# Reviewing a nanobody against a Gfo/Idh/MocA family protein

A histidine on a β-strand sits at the center of this site, with hydrophobic side chains nearby and helices to either side. It belongs to the target, a Gfo/Idh/MocA family protein from Tetragenococcus koreensis, and the sequence used may be just one domain. Every structure here is a model, and every verdict on binding comes from a computed assessment of the interface, with nothing measured.

Target sequence: MRNYQWGIIGTGDIAHQFVSQFKNNQSSISGVAARNFEKTKAFAQEYSIPSAYETVEELLDNPEIDMVYVAVPNNIHHYYITKSLQKGKHVLCGMCQIF

Starting nanobody: QVQLQESGGGLVQPGGSLRLSCAASGSIFGSANVGWYRQPPGKQREWVATILSNGIIIYADSVKGRFAISRDNAKNTVYLQMNDLKPEDTAVYYCNALTISSLSWGQGTQVTVSS

Structure prediction before any mutation:
């Protein structure tokens, strides 16, 4: 059975909520990328995520990542959702239900 | 577990139109992101269009302006209206539904645009 691999874009509160509540026996969180690489590394260490990427493009270019959780503010989330889909990733977005 | 069924594929001349349907069993489409993908002959599957659960719609550049995705939650169905079809649109078209807990694929429907 294939184990789907998640990448996370963003390291703010929405990303913390996603990782802290993550329960899925068919998938794992394998990578994270955000604007600030030092925060990205700290986030990866905190949650034992195997890879911290220097750029979002690096994460999206990894063929081992199947799914992306976009955890960035609404003013930039459309850009990252679009880029992730263009790279063949399946996408979920935190805060996509804002009224 | 959601089961998906594509329909509406067929043979069409260049410049023609088709409407694909992706129907889901169960009532989770309101919480799911639904995507359309296609696999051209001899090529890898590629992304076509996505409608997010909040209604945001995103298209691949190659179909932008020609294809339109829509969702009817009452019927648990997502549509892909394909206009101005070209030979390079020939492919098996798949839909999928993604939630936090699952990814489900349909079986595919063949679209052929005759030369």
């Amino acid at each position: 059975m294939r184990n789907y691999q998640w990448g996370i874009i963003g390291t703010g509160d929405i990303a913390h909520q996603f990782v802290s509540q993550f329960k899925n026996n068919q998938s794992s969180i394998s990578g994270v990328a955000a604007r600030n690489f030092e925060k990205t590394k700290a986030f990866a260490q905190e949650y034992s995520i195997p890879s911290a990427y220097e750029t979002v493009e690096e994460l999206l270019d990894n063929p081992e990542i199947d799914m992306v959780y976009v955890a960035v503010p609404n003013n930039i989330h459309h850009y990252y959702i679009t880029k992730s889909l263009q790279k063949g990733k399946h996408v979920l977005c935190g805060m996509c239900q804002i009224f | 577990q959601v089961q998906l069924q594509e329909s509406g594929g067929g043979l069409v001349q260049p410049g023609g139109s088709l409407r694909l349907s992706c129907a889901a069993s169960g009532s989770i489409f309101g919480s799911a992101n639904v995507g359309w993908y296609r696999q051209p002959p001899g090529k890898q599957r590629e992304w076509v269009a996505t409608i997010l659960s909040n209604g945001i719609i995103i298209y691949a550049d190659s179909v932008k302006g020609r294809f339109a995705i829509s969702r009817d939650n009452a019927k648990n169905t997502v549509y892909l209206q394909m206009n101005d079809l070209k030979p390079e649109d020939t492919a098996v078209y798949y839909c999928n539904a993604l939630t936090i807990s699952s990814l489900s694929w349909g079986q595919g429907t063949q679209v052929t645009v005759s030369s």

Numbering runs sequentially along each chain and follows no antibody scheme. The central histidine is target His90, met by binder Tyr37, Trp105 and several CDR3 residues. CDR1 reaches the same strand, while CDR2 lies against the helix bearing target Ile81 and Leu85. Each mutant is built on and compared with the reference, meaning the best design so far.

## Asparagine 96 to glutamine

Binder Asn96, in CDR3, hydrogen-bonds to target His90. In the glutamine mutant, predicted recognition of the target is poorer than in the reference. The model finds no reliable placement for the binder. The amide chemistry is preserved, so the extra length is the likely problem.

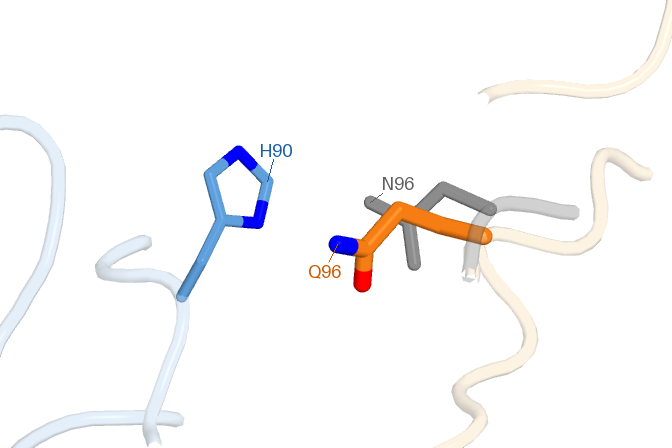
Asparagine 96 to glutamine beside target His90, with the old side chain in gray, the new one in orange and target residues in blue. Each close-up shows one of several predicted models, with close polar atoms joined by dashes; the discussion ignores those that don't recur across predictions.

## Threonine 99 to aspartate

Binder Thr99, in CDR3, only grazes target Leu92. Changing it to aspartate leaves predicted binding essentially unchanged. Asp99 is just as loosely engaged, which probably explains why the charge is tolerated.

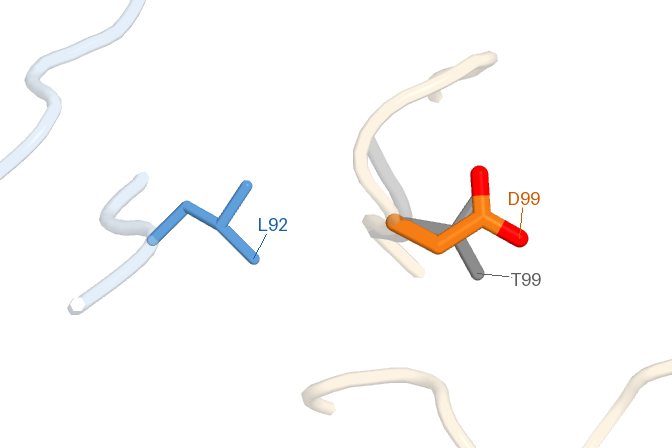
Threonine 99 to aspartate, with target Leu92.

## Leucine 103 to phenylalanine

Binder Leu103, in CDR3, rests against target Tyr4, Met67 and His90. Phenylalanine likely makes the nanobody a tighter binder, and this mutant becomes the reference. Phe103 keeps those partners and adds a hydrogen bond from its backbone to target Gln26, while binder Ile100 gains contact with target Gln21 and Phe22. The broad ring may fill this patch better and settle the loop.

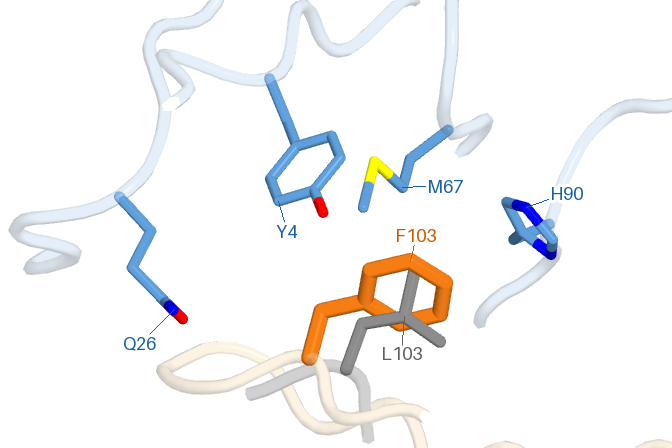
Leucine 103 to phenylalanine, with target Tyr4, Gln26, Met67 and His90.

## Serine 102 to glutamate

Binder Ser102, in CDR3, brushes target Asn24 and Gln26. With glutamate, predicted recognition is about equal to that of the reference, which stays. Glu102 merely skims Asn24, suggesting a peripheral position. Binder Trp47 picks up target Gln86, to no evident benefit.

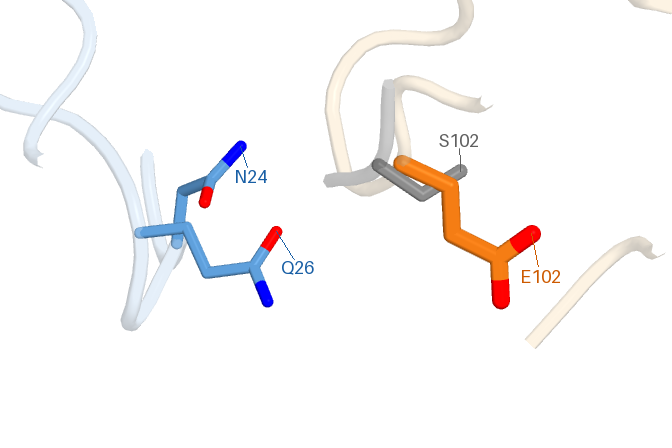
Serine 102 to glutamate, with target Asn24 and Gln26.

## Threonine 50 to phenylalanine

Binder Thr50, in CDR2, sits against target Leu85. Phenylalanine greatly weakens predicted binding. No trustworthy arrangement of the complex emerges. Although a ring could suit leucine chemically, there is probably too little room for one.

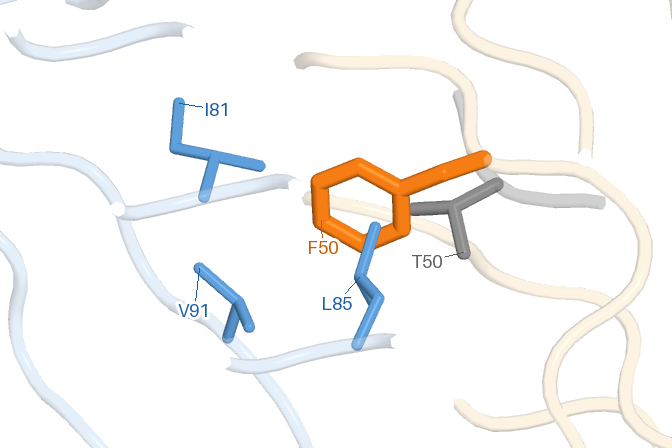
Threonine 50 to phenylalanine, with target Ile81, Leu85 and Val91.

## Leucine 98 to tyrosine

Binder Leu98, in CDR3, nestles among target Trp6, Met67, His90 and Val91. Tyrosine likely makes the nanobody a far looser binder. Tyr98 still touches His90 and Val91 and hydrogen-bonds to the Val91 backbone, but it leaves Trp6 and Met67. Binder Asn33 loses its own bond to that backbone, and Ile100 loses target Gln21 and Phe22. The rigid, polar-tipped ring seems to fit the hydrophobic hollow poorly and unsettle its neighbors.

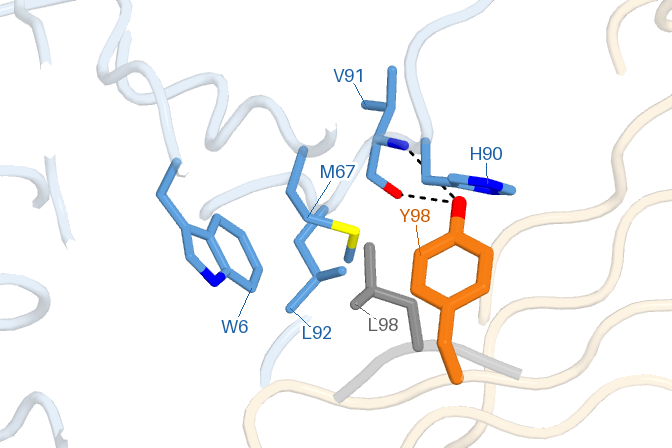
Leucine 98 to tyrosine, with target Trp6, Met67, His90, Val91 and Leu92.

## Asparagine 96 to tyrosine

In the reference, binder Asn96 still hydrogen-bonds to target His90. In the tyrosine mutant, predicted recognition is far poorer, and the binder cannot be placed with confidence. Together with the glutamine result, this suggests a tight space that calls for a short polar side chain.

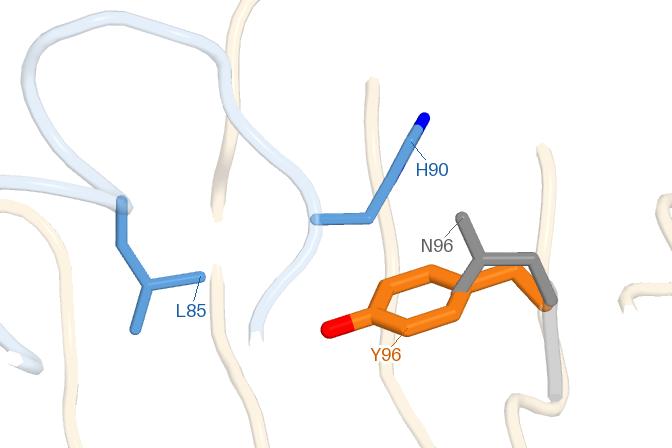
Asparagine 96 to tyrosine, with target Leu85 and His90.

## Phenylalanine 103 to histidine

Binder Phe103 covers target Tyr4, Met67 and His90, and its backbone bonds to Gln26. Histidine weakens predicted binding. The new ring touches the same patch, but the Gln26 bond disappears, as do the contacts of binder Ile100 with target Gln21 and Phe22. Aromaticity alone appears insufficient, with size and hydrophobicity probably mattering too.

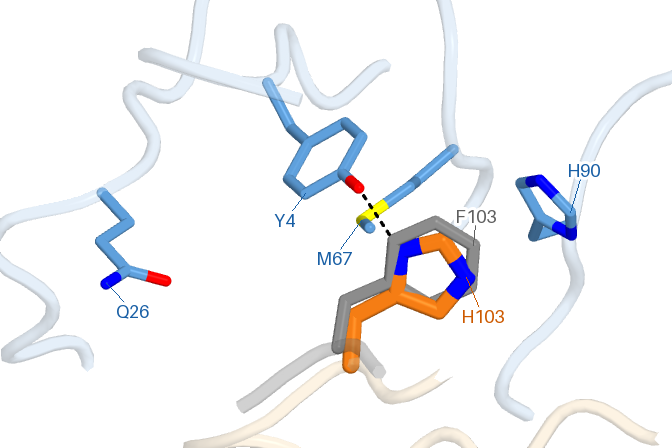
Phenylalanine 103 to histidine, with target Tyr4, Gln26, Met67 and His90.

## Asparagine 54 to tyrosine and leucine 98 to methionine

Binder Asn54, in CDR2, touches target Cys96, while binder Leu98 contacts target Trp6, Met67, His90 and Val91. Together, the changes likely make a looser binder. Tyr54 extends its contact to target Gln97, Met98 adds target Leu92, and binder Trp47 reaches target Gln86. Binder Ile100, however, trades target Gln21 and Phe22 for Leu92. That shift may outweigh the additions, but neither change can be blamed individually.

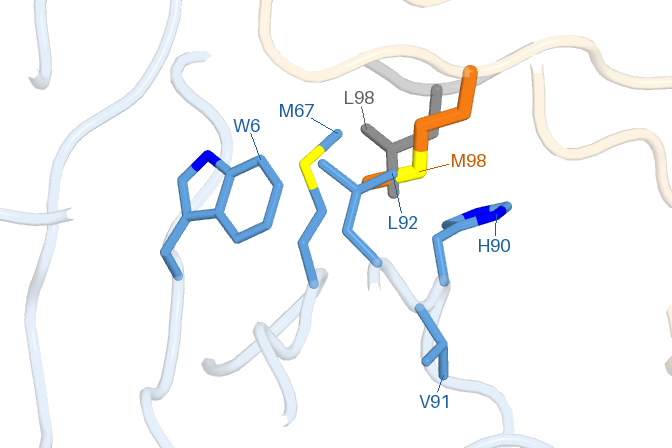
Leucine 98 to methionine, with target Trp6, Met67, His90, Val91 and Leu92.

## Asparagine 96 to tyrosine and phenylalanine 103 to tryptophan

Binder Asn96 bonds to target His90, and binder Phe103 engages target Tyr4, Gln26, Met67 and His90. In this double mutant, predicted recognition is far poorer than in the reference, and the modelled complex is unreliable. Tyr96 causes a large loss by itself, so the result says little about tryptophan.

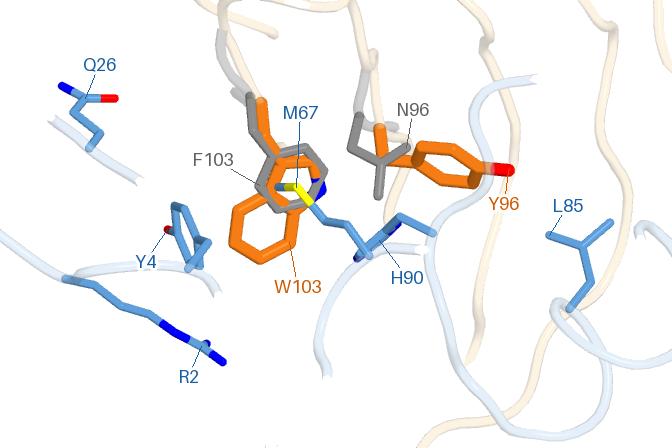
Asparagine 96 to tyrosine and phenylalanine 103 to tryptophan, with target Arg2, Tyr4, Gln26, Met67, Leu85 and His90.

## Isoleucine 58 to tyrosine

Binder Ile58, in CDR2, lies along target Ile81, Thr82 and Leu85. Tyrosine strengthens predicted binding, and the change is carried forward. Tyr58 gives up Thr82 but keeps Ile81 and Leu85 and hydrogen-bonds to target His78, which binder Ile56 now also touches. Tyrosine plausibly suits this helix by covering its hydrophobic face while reaching a polar neighbor.

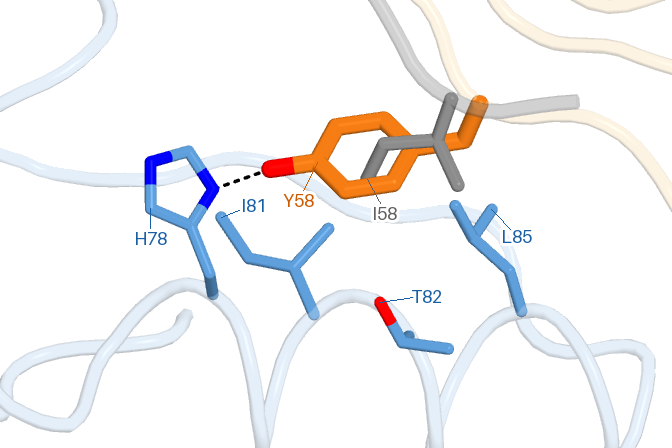
Isoleucine 58 to tyrosine, with target His78, Ile81, Thr82 and Leu85.

## Serine 101 to glutamine

Binder Ser101, in CDR3, makes only glancing contact with target Lys23, Asn24 and Gln26. Glutamine likely makes the binder neither tighter nor looser, so serine stays. Gln101 bonds to Asn24 through its own backbone, an interaction that needs no particular side chain.

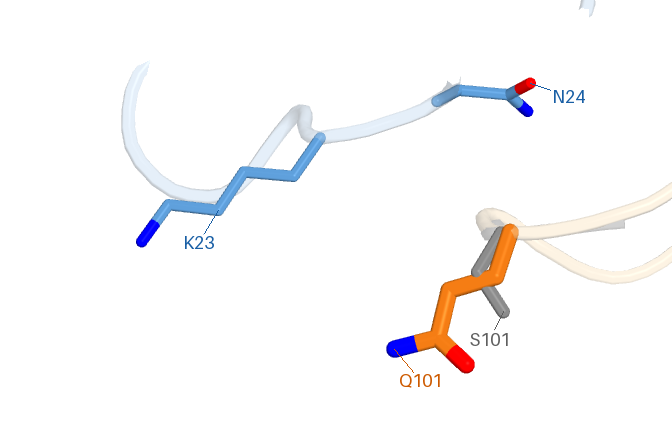
Serine 101 to glutamine, with target Lys23 and Asn24.

## Asparagine 33 to threonine and isoleucine 56 to glutamate

Binder Asn33, in CDR1, hydrogen-bonds to the backbone of target Val91 and touches Leu92, while binder Ile56, in CDR2, leans on target His78. In the double mutant, predicted recognition improves, making it the new reference.

Thr33 preserves the backbone bond and now packs against Val91 instead of Leu92. Glu56 touches and hydrogen-bonds to target His77, a natural partner for a carboxylate. Binder Tyr58 packs against His78, while Asn54 loses a bond to the backbone of target Cys96. Either change, or both, could account for the gain.

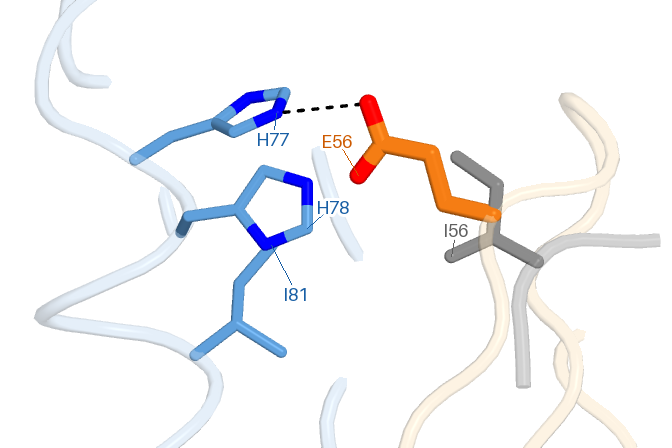
Isoleucine 56 to glutamate, with target His77, His78 and Ile81.

## Glycine 30 to arginine

Binder Gly30, in CDR1, has no lasting contact with the target. Arginine leaves predicted binding about the same and is not kept. Arg30 finds no steady partner either and presumably faces solvent.

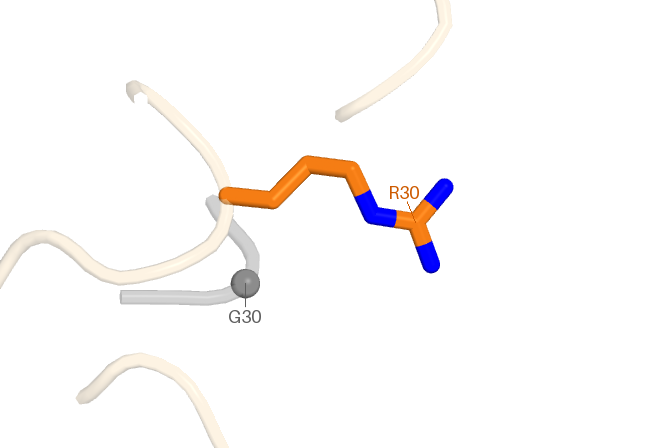
Glycine 30 to arginine, with no target residue near enough to draw.

## Serine 53 to alanine

Binder Ser53, in CDR2, bonds to target Gln97 in the starting design but has no consistent partner in the reference. Alanine likely makes the binder neither tighter nor looser, and the reference stands. Ala53 is equally unengaged, so the hydroxyl appears dispensable.

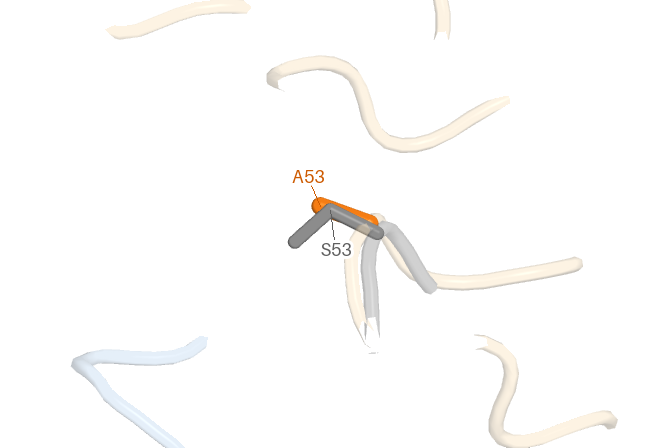
Serine 53 to alanine, with no target residue within drawing range.

## Threonine 33 to phenylalanine

Binder Thr33 touches target Val91 and hydrogen-bonds to its backbone. In the phenylalanine mutant, predicted recognition is far poorer than in the reference. Phe33 spreads over target Val91, Leu92 and Cys93, and binder Ser53 gains a bond to the backbone of target Cys96, but the Val91 bond is gone. The strand's backbone probably needs the small polar partner that asparagine and threonine both supply.

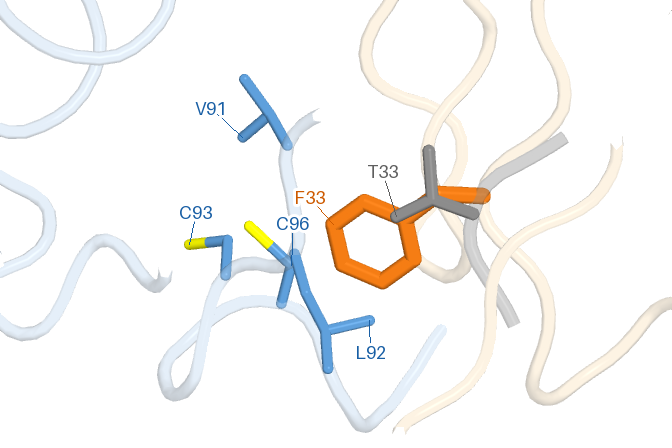
Threonine 33 to phenylalanine, with target Val91, Leu92, Cys93 and Cys96.

## The resulting design

The best design combines leucine 103 to phenylalanine, isoleucine 58 to tyrosine, asparagine 33 to threonine and isoleucine 56 to glutamate. It is predicted to bind far better than the starting nanobody, and its interface is modelled with confidence.

Final nanobody: QVQLQESGGGLVQPGGSLRLSCAASGSIFGSATVGWYRQPPGKQREWVATILSNGEIYYADSVKGRFAISRDNAKNTVYLQMNDLKPEDTAVYYCNALTISSFSWGQGTQVTVSS

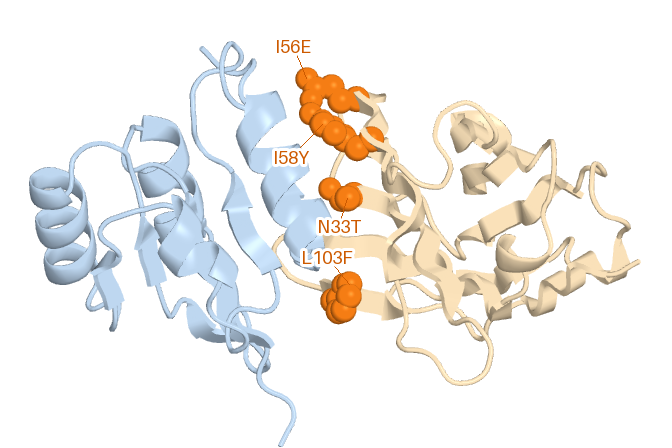
The whole final complex, with the target in pale blue, the binder in pale orange and side chains that differ from the start as orange spheres.

## What this target wants from a binder

At the central strand, the predictions favor short polar side chains: binder Asn96 for target His90, and Thr33 for the backbone of target Val91. Binder Tyr37 and Trp105 also contact His90, though neither is varied here.

Beside the strand, they favor fitted hydrophobic groups: binder Leu98 against target Trp6 and Met67, and Phe103 over target Tyr4, Met67 and His90. Contact of binder Ile100 with target Gln21 and Phe22 tends to accompany better predicted binding.

Along the helix, they favor a compact binder Thr50 next to target Leu85, and Tyr58 spanning target His78, Ile81 and Leu85. Binder Glu56 appears to suit target His77, although its evidence is shared with Thr33.

The predictions argue against bulky rings at binder positions 33, 50, 96 and 98, even a slight lengthening at 96, and histidine at 103. Positions 30, 53, 99, 101 and 102 tolerate the changes tried without a predicted gain. Added contacts seem to help only when the central hydrogen bonds and the CDR3 packing survive.